# A nanobody against a PqqD family protein

The target was a PqqD family protein from Candidatus Gottesmanbacteria, possibly a single domain of it. Its site lay where a strand edge met a helical face. Every structure and binding effect described here was predicted by computation, not measured.

Target sequence: MGWAHHISRGKVMKKITVNKGFVSRKLGKKTMIFDGEKSLLITLNETASEIFKRLLKGEGKEEITLFLKSEYGLNNDTAKRDVDDFLKVLAKENIISIGNKADHG

Starting nanobody: QVQLVESGGGLVQAGGSLRLSCAASGFLGPNNIMAWYRQAPGKEREWVAAIDGSDGSTKYADSVKGRFTISRDNAKNTVYLQMNSLKPEDTAVYYCYVDFFIEYWGQGTQVTVSA

This is the structural model for those sequences.
Amino acid sequence: MGWAHHISRGKVMKKITVNKGFVSRKLGKKTMIFDGEKSLLITLNETASEIFKRLLKGEGKEEITLFLKSEYGLNNDTAKRDVDDFLKVLAKENIISIGNKADHG
Amino acid sequence: QVQLVESGGGLVQAGGSLRLSCAASGFLGPNNIMAWYRQAPGKEREWVAAIDGSDGSTKYADSVKGRFTISRDNAKNTVYLQMNSLKPEDTAVYYCYVDFFIEYWGQGTQVTVSA
């Protein structure tokens, strides 16, 4: 039994976790993320802050896409791309990890 | 990790010109906003100009309209500020700003305009 029971071609369930060493606080319409390891302040813009809040509450990509369409009037493709691009940004900054992780915490 | 590298600041006489550059490295999707801010001694940082990466539209603060031009090279993720007809009031530290979900700031470059 060497792998997780997960089928990526059917219904995709992706696990998004905030990596250790990051602390977030909302300040007005923006989110401040402190990178304790690098002693850096990262500021999310208003749209990114709303997406980030929903990710932390456990909302999935589909739910957030619907929110962007209704709140900002985005078409479906644009909303999906914005969610995908933001997740890439968070991963490139090492703030989150994407995908099914082995039971390793 | 996006890093902003500014250049082009310096000392210039009133009426002169300078061109500021800011190169962004790292991952930036095409739909970012690039801008310049400035901060004079004893004053709050103020917005100067912005350019939208998606459609190339530009906006300027009233104090610089007709004198400053913002432009970008999308292939290089580089934004420029052409500053003409400089006045002593333009003396400030100029900061590069990029908005792509995260607000990125440069370290600033000094512009000094002598009478």

Numbering runs sequentially along each chain, without an antibody scheme. The nanobody's CDR3 made backbone hydrogen bonds with target Thr43 and Asn45, and its hydrophobic side chains reached target Ile42, Phe86 and Val89. CDR1 lay beside the helix bearing those last two. Each candidate was built on the template, the best design so far, and compared with it. Mutations always refer to the nanobody.

## CDR3 and the helical face

The first candidate had tyrosine in place of Asn31, aspartate in place of Phe101, threonine in place of Ile102 and tryptophan in place of Tyr104. Phe101 had rested against target Ala48, Asp82, Asp85 and Phe86, and Ile102 against target Ile42, Val89 and Glu93; the other two had made only glancing contact. The modelled interaction got weaker. In a different pose, Tyr31 met target Leu27 and Gly28, while Asp101 and Thr102 merely grazed target Lys30. Aspartate probably suited the greasy, acid-rimmed patch poorly.

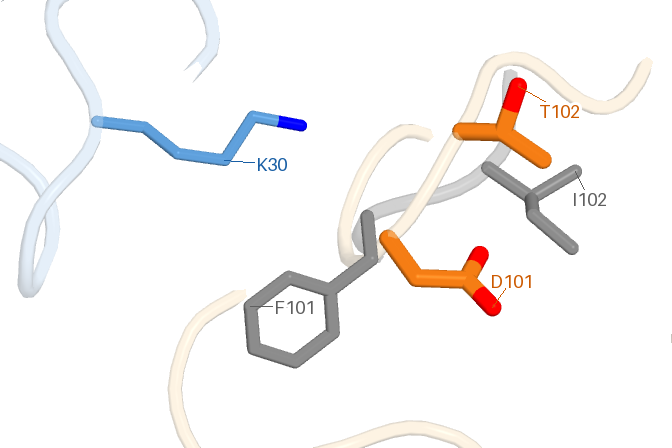
Aspartate in place of Phe101 and threonine in place of Ile102 near target Lys30, with the old binder laid onto the new pose (old side chains gray, new orange, target blue). Throughout, dashed lines are the polar contacts of just the one model drawn; some don't hold up in repeat predictions, and the text doesn't count them.

Next came methionine in place of Phe27, leucine in place of both Asn31 and Phe100, and arginine in place of Tyr104. Both phenylalanines had covered target Val89, with Phe27 also reaching target Lys88 and Lys92, and Phe100 target Asp85. This was expected to be a far weaker binder. It could not be placed reliably, perhaps because both rings left the helix together.

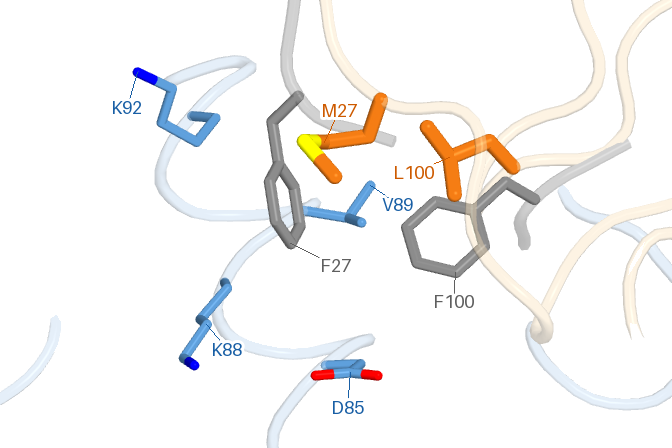
Methionine in place of Phe27 and leucine in place of Phe100, laid onto the earlier pose by target Asp85, Lys88, Val89 and Lys92.

Another candidate carried asparagine in place of Asp99, lysine in place of Ile102 and phenylalanine in place of Tyr104. Asp99 had hydrogen-bonded to target Asn45. The modelled interaction became much weaker, and the pose uncertain. Lysine may have brought an unwelcome charge between target Ile42 and Val89.

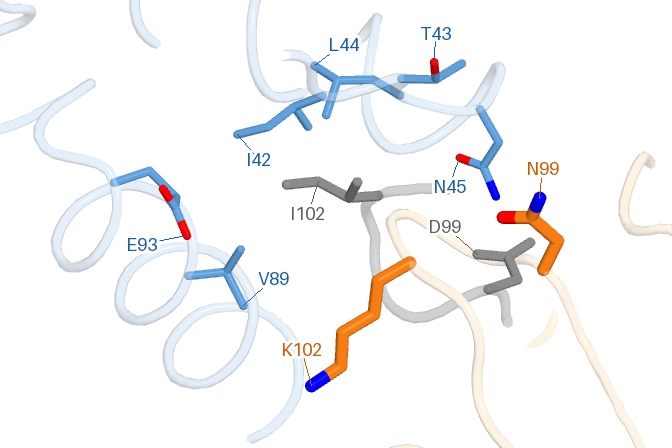
Lysine in place of Ile102 and asparagine in place of Asp99, near target Ile42, Asn45 and Val89.

## The strand edge

Tyrosine in place of Asp99 was combined with tryptophan in place of Phe100, histidine in place of Glu103 and aspartate in place of Tyr104. Glu103 had formed a salt bridge with target Lys30 and a backbone bond with target Thr43. A much weaker binder was expected. No dependable pose emerged, possibly because larger rings crowded the loop.

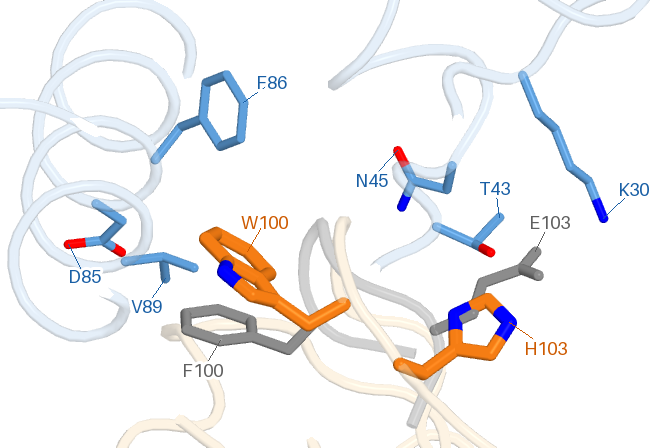
Histidine in place of Glu103 and tryptophan in place of Phe100, laid onto the earlier pose by target Lys30, Thr43 and Val89.

The following candidate put arginine in place of Asp99, methionine in place of Ile102 and threonine in place of Glu103, all residues that had touched the stretch from target Ile42 to Asn45. The modelled interaction got far weaker. Without a settled pose, no contacts could explain why.

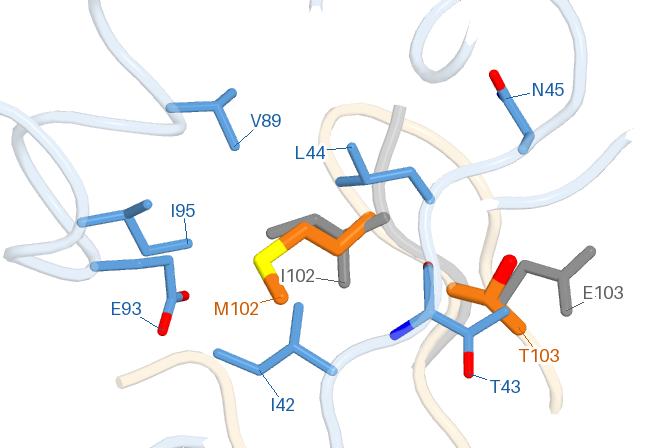
Methionine in place of Ile102 and threonine in place of Glu103, laid onto the earlier pose by target Ile42, Thr43 and Val89.

The same strand-facing residues changed again, with tyrosine in place of Asp99 and alanine in place of both Ile102 and Glu103, alongside aspartate in place of Asn31. The candidate was expected to bind far more weakly, and its placement was unclear. The alanines probably left too little surface against the target.

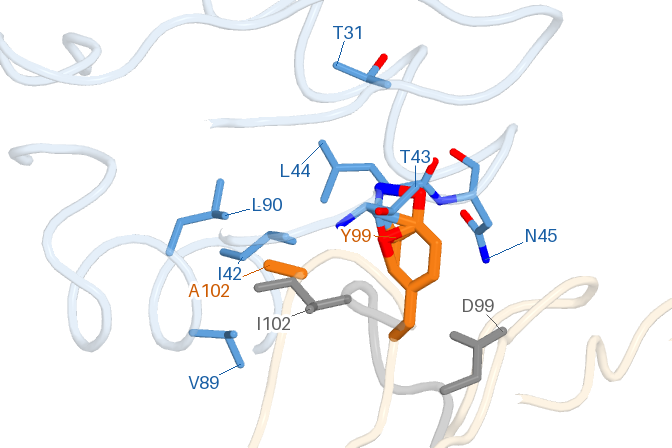
Alanine in place of Ile102 and tyrosine in place of Asp99, near target Ile42, Asn45 and Val89.

Glycine in place of Phe27, which had lain along the helix, came with glutamine in place of both Asn31 and Glu103, the partner of target Lys30. The modelled interaction weakened sharply. Gln103 kept the backbone bond and hydrogen-bonded to target Lys30, but Gly27 only brushed target Lys92 and Gln31 had no lasting contact. Nanobody Phe100 left target Asp85, and a new backbone bond from nanobody Gly26 to target Lys92 apparently did not compensate.

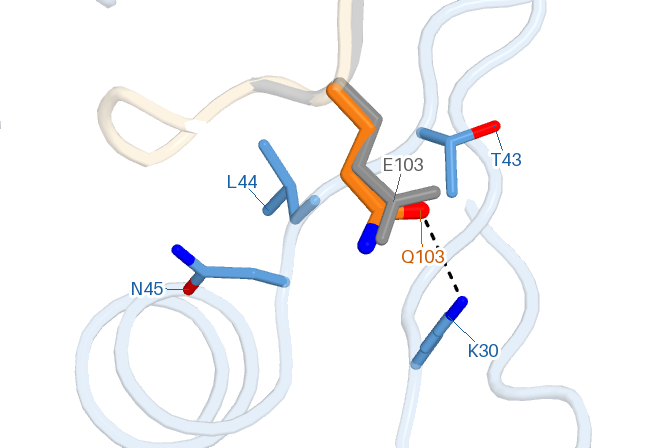
Glutamine in place of Glu103, beside target Lys30, Thr43 and Asn45.

## The pocket beside target Phe86

One candidate had serine in place of Asp99, methionine in place of Phe101 and isoleucine in place of Tyr104. Asp99 and Phe101 had both bonded to target Asn45, the latter through its backbone. The expectation was a far weaker binder, with no trustworthy pose. Disturbing both partners of that asparagine may have loosened the loop.

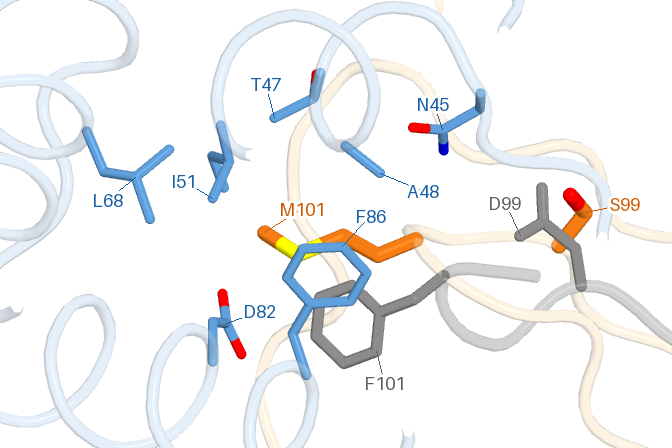
Methionine in place of Phe101 and serine in place of Asp99, near target Asn45, Ala48 and Phe86.

Valine in place of both Pro30 and Glu103 was joined by arginine in place of Asn31 and tyrosine in place of Phe101. Pro30 had made no stable contact, Asn31 had skimmed target Arg81, Phe101 had adjoined target Phe86, and Glu103 had paired with target Lys30. The modelled interaction got stronger, and all four mutations entered the template.

Val30 lay against target Arg81 and made a backbone bond to target Asp85. Arg31 reached target Thr78 and formed a salt bridge with target Asp82. Tyr101 hydrogen-bonded to that same aspartate and extended to target Thr47, Ile51 and Leu68. Val103 gave up the salt bridge but kept the backbone bond to target Thr43. Better pairing with the acidic helix plausibly helped, though no mutation was tested alone.

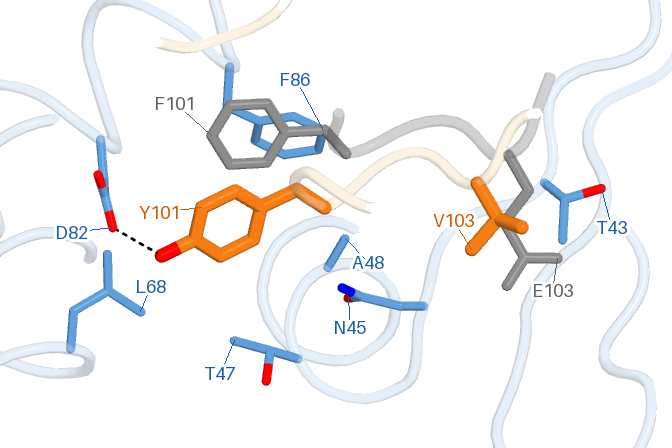
Tyrosine in place of Phe101 and valine in place of Glu103, with target Thr43, Asn45, Leu68, Asp82 and Phe86.

The new template received isoleucine in place of Val30, tryptophan in place of Tyr97 and phenylalanine in place of Tyr101. Tyr97 had just reached target Lys30, while the others had bonded to the helix. This candidate was expected to be much weaker and could not be positioned with confidence. Phenylalanine had been tolerated at 101 originally, so the other mutations may have contributed.

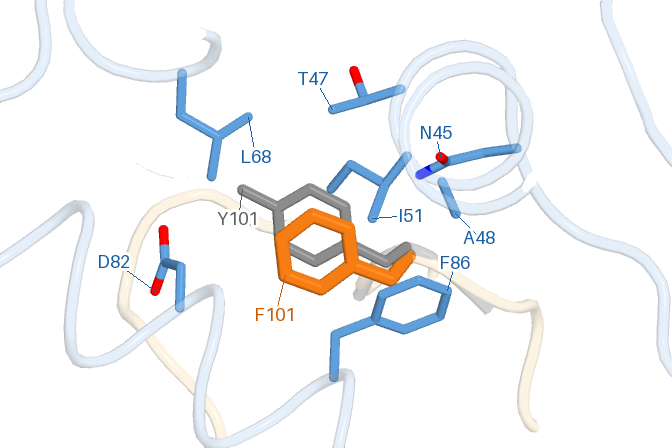
Phenylalanine in place of Tyr101, among target Ala48, Ile51, Asp82 and Phe86.

Glutamate in place of Asp99, serine in place of Tyr101 and lysine in place of Tyr104 altered both residues bonded to target Asn45, plus one that grazed target Val89. The modelled interaction became far weaker and the pose indistinct. Serine probably offered little cover for target Phe86.

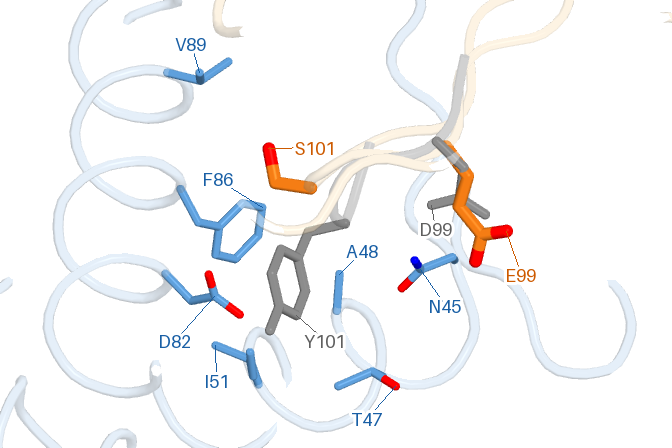
Serine in place of Tyr101 and glutamate in place of Asp99, laid onto the earlier pose by target Asn45, Asp82 and Phe86.

Then came asparagine in place of Asp99, glutamine in place of Tyr101, isoleucine in place of Val103 and leucine in place of Tyr104. The first three had all touched target Asn45. A far weaker binder was expected, and its position remained unresolved. Polar glutamine may have matched the pocket badly.

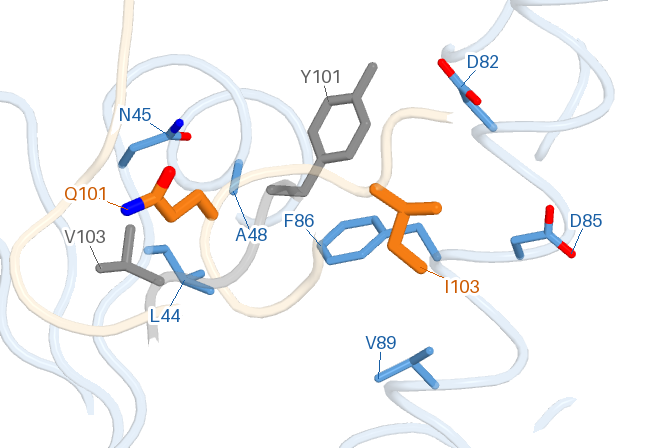
Glutamine in place of Tyr101 and isoleucine in place of Val103, near target Asn45, Asp82 and Phe86.

## CDR1 and the acidic helix

A further candidate had glutamine in place of Arg31, glycine in place of Asp99, alanine in place of Phe100 and arginine in place of Tyr101. All but Asp99 had contacted target Asp82. The modelled interaction got much weaker, with no credible pose. Losing a salt bridge and both rings together was probably too costly.

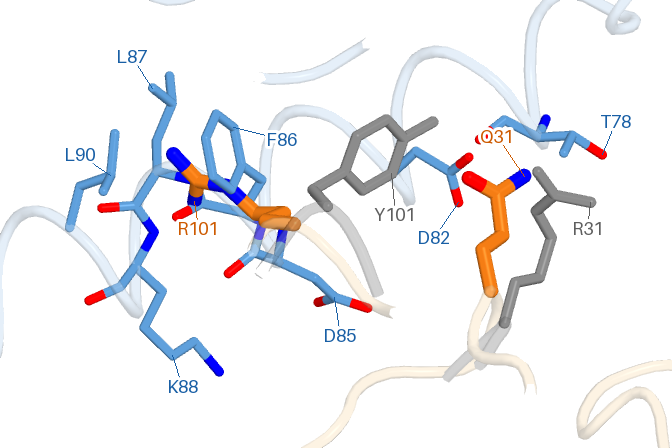
Arginine in place of Tyr101 and glutamine in place of Arg31, laid onto the earlier pose by target Thr78, Asp82 and Phe86.

Leucine in place of Val30, methionine in place of Arg31, tyrosine in place of Phe100 and phenylalanine in place of Tyr101 changed residues that had engaged target Asp82 or Asp85. This was expected to be a much weaker binder. The pose shifted: Leu30 made only light contact, and Met31 lay against target Tyr72 and Leu74, among others. Tyr100 hydrogen-bonded to both aspartates, which apparently did not offset the bonds lost at positions 30, 31 and 101.

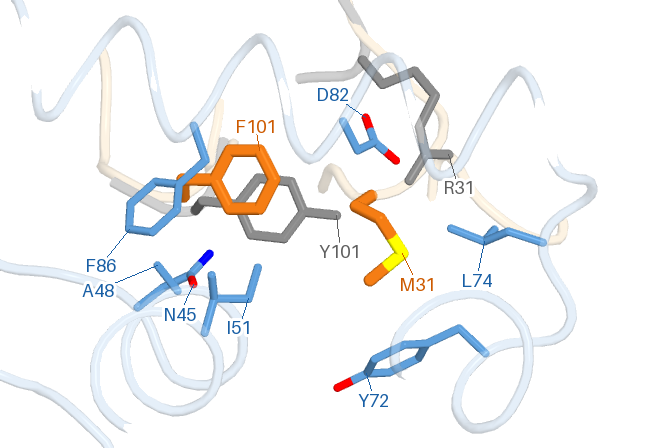
Phenylalanine in place of Tyr101 and methionine in place of Arg31, with target Tyr72, Leu74, Asp82 and Phe86.

Valine in place of both Phe27 and Tyr101 accompanied leucine in place of Val103. Phe27 had touched target Asp85, Lys88 and Val89, Tyr101 had occupied the pocket, and Val103 had rested on target Thr43 and Asn45. The candidate was expected to be a stronger binder and became the template.

Val101 kept the backbone bond to target Asn45 and met target Asp85, Phe86 and Val89. Leu103 additionally reached target Lys30, and nanobody Phe100 regained target Val89. However, Val27 had no persistent contact, and nanobody Gln1 and Val30 lost their backbone bonds. CDR3 may have fitted more snugly, but the contacts did not fully explain the gain.

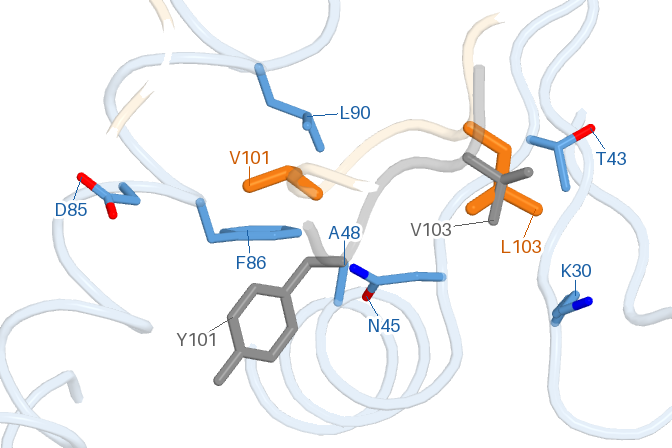
Valine in place of Tyr101 and leucine in place of Val103, with target Lys30, Thr43, Asn45 and Phe86.

That template took alanine in place of Val27, phenylalanine in place of Gly29, glutamate in place of Phe100 and methionine in place of Leu103. Gly29 had brushed target Asp85, Phe100 had covered it and target Val89, and Leu103 had lined the strand. The modelled interaction got far weaker, leaving no reliable pose. Glutamate may have been repelled by target Asp85.

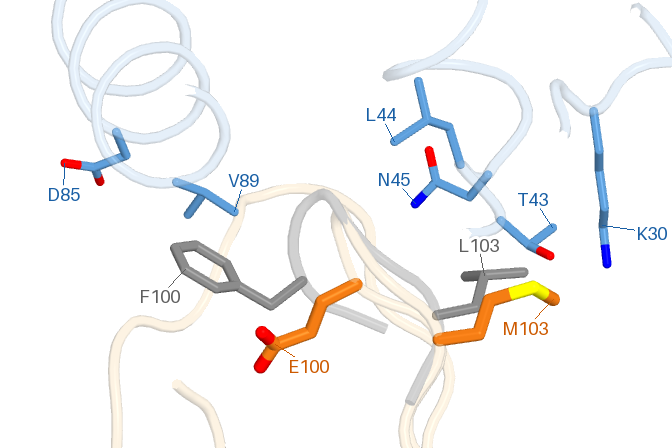
Methionine in place of Leu103 and glutamate in place of Phe100, near target Lys30, Thr43, Asp85 and Val89.

## The interface as a whole

The best design carried Val27, Val30, Arg31, Val101 and Leu103. It had a confidently modelled interface and was expected to be a far stronger binder than the starting nanobody.

Final sequence: QVQLVESGGGLVQAGGSLRLSCAASGVLGVRNIMAWYRQAPGKEREWVAAIDGSDGSTKYADSVKGRFTISRDNAKNTVYLQMNSLKPEDTAVYYCYVDFVILYWGQGTQVTVSA

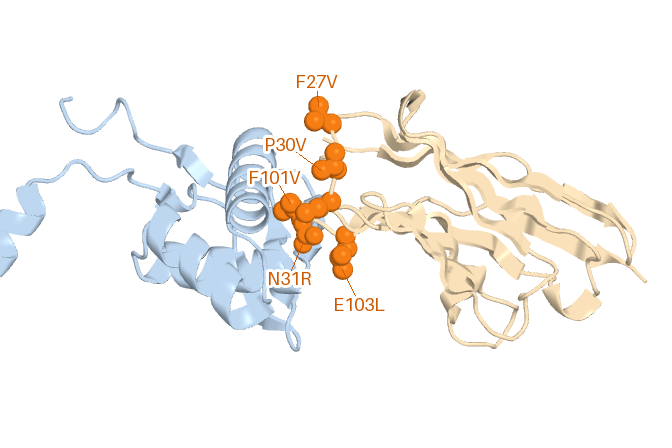
The final complex, with the target pale blue, the nanobody pale orange and the side chains that differ from the start as orange spheres.

The predictions favored a CDR3 whose backbone at 101 and 103 bonded to target Asn45 and Thr43. They favored hydrophobic side chains along it: Phe100 over target Val89, valine or an aromatic ring at 101 against target Phe86, Ile102 between target Ile42 and Val89, and leucine or valine at 103. Polar anchors flanked this core, with nanobody Asp99 bonded to target Asn45 and nanobody Arg31 paired with target Asp82. Neither the ring at 27 nor the salt bridge from 103 was indispensable.

The predictions disfavored every candidate that replaced Asp99, Phe100 or Ile102, or that put aspartate, serine, glutamine or arginine at 101. Because mutations always came in groups, these were patterns to avoid rather than proven effects of single residues.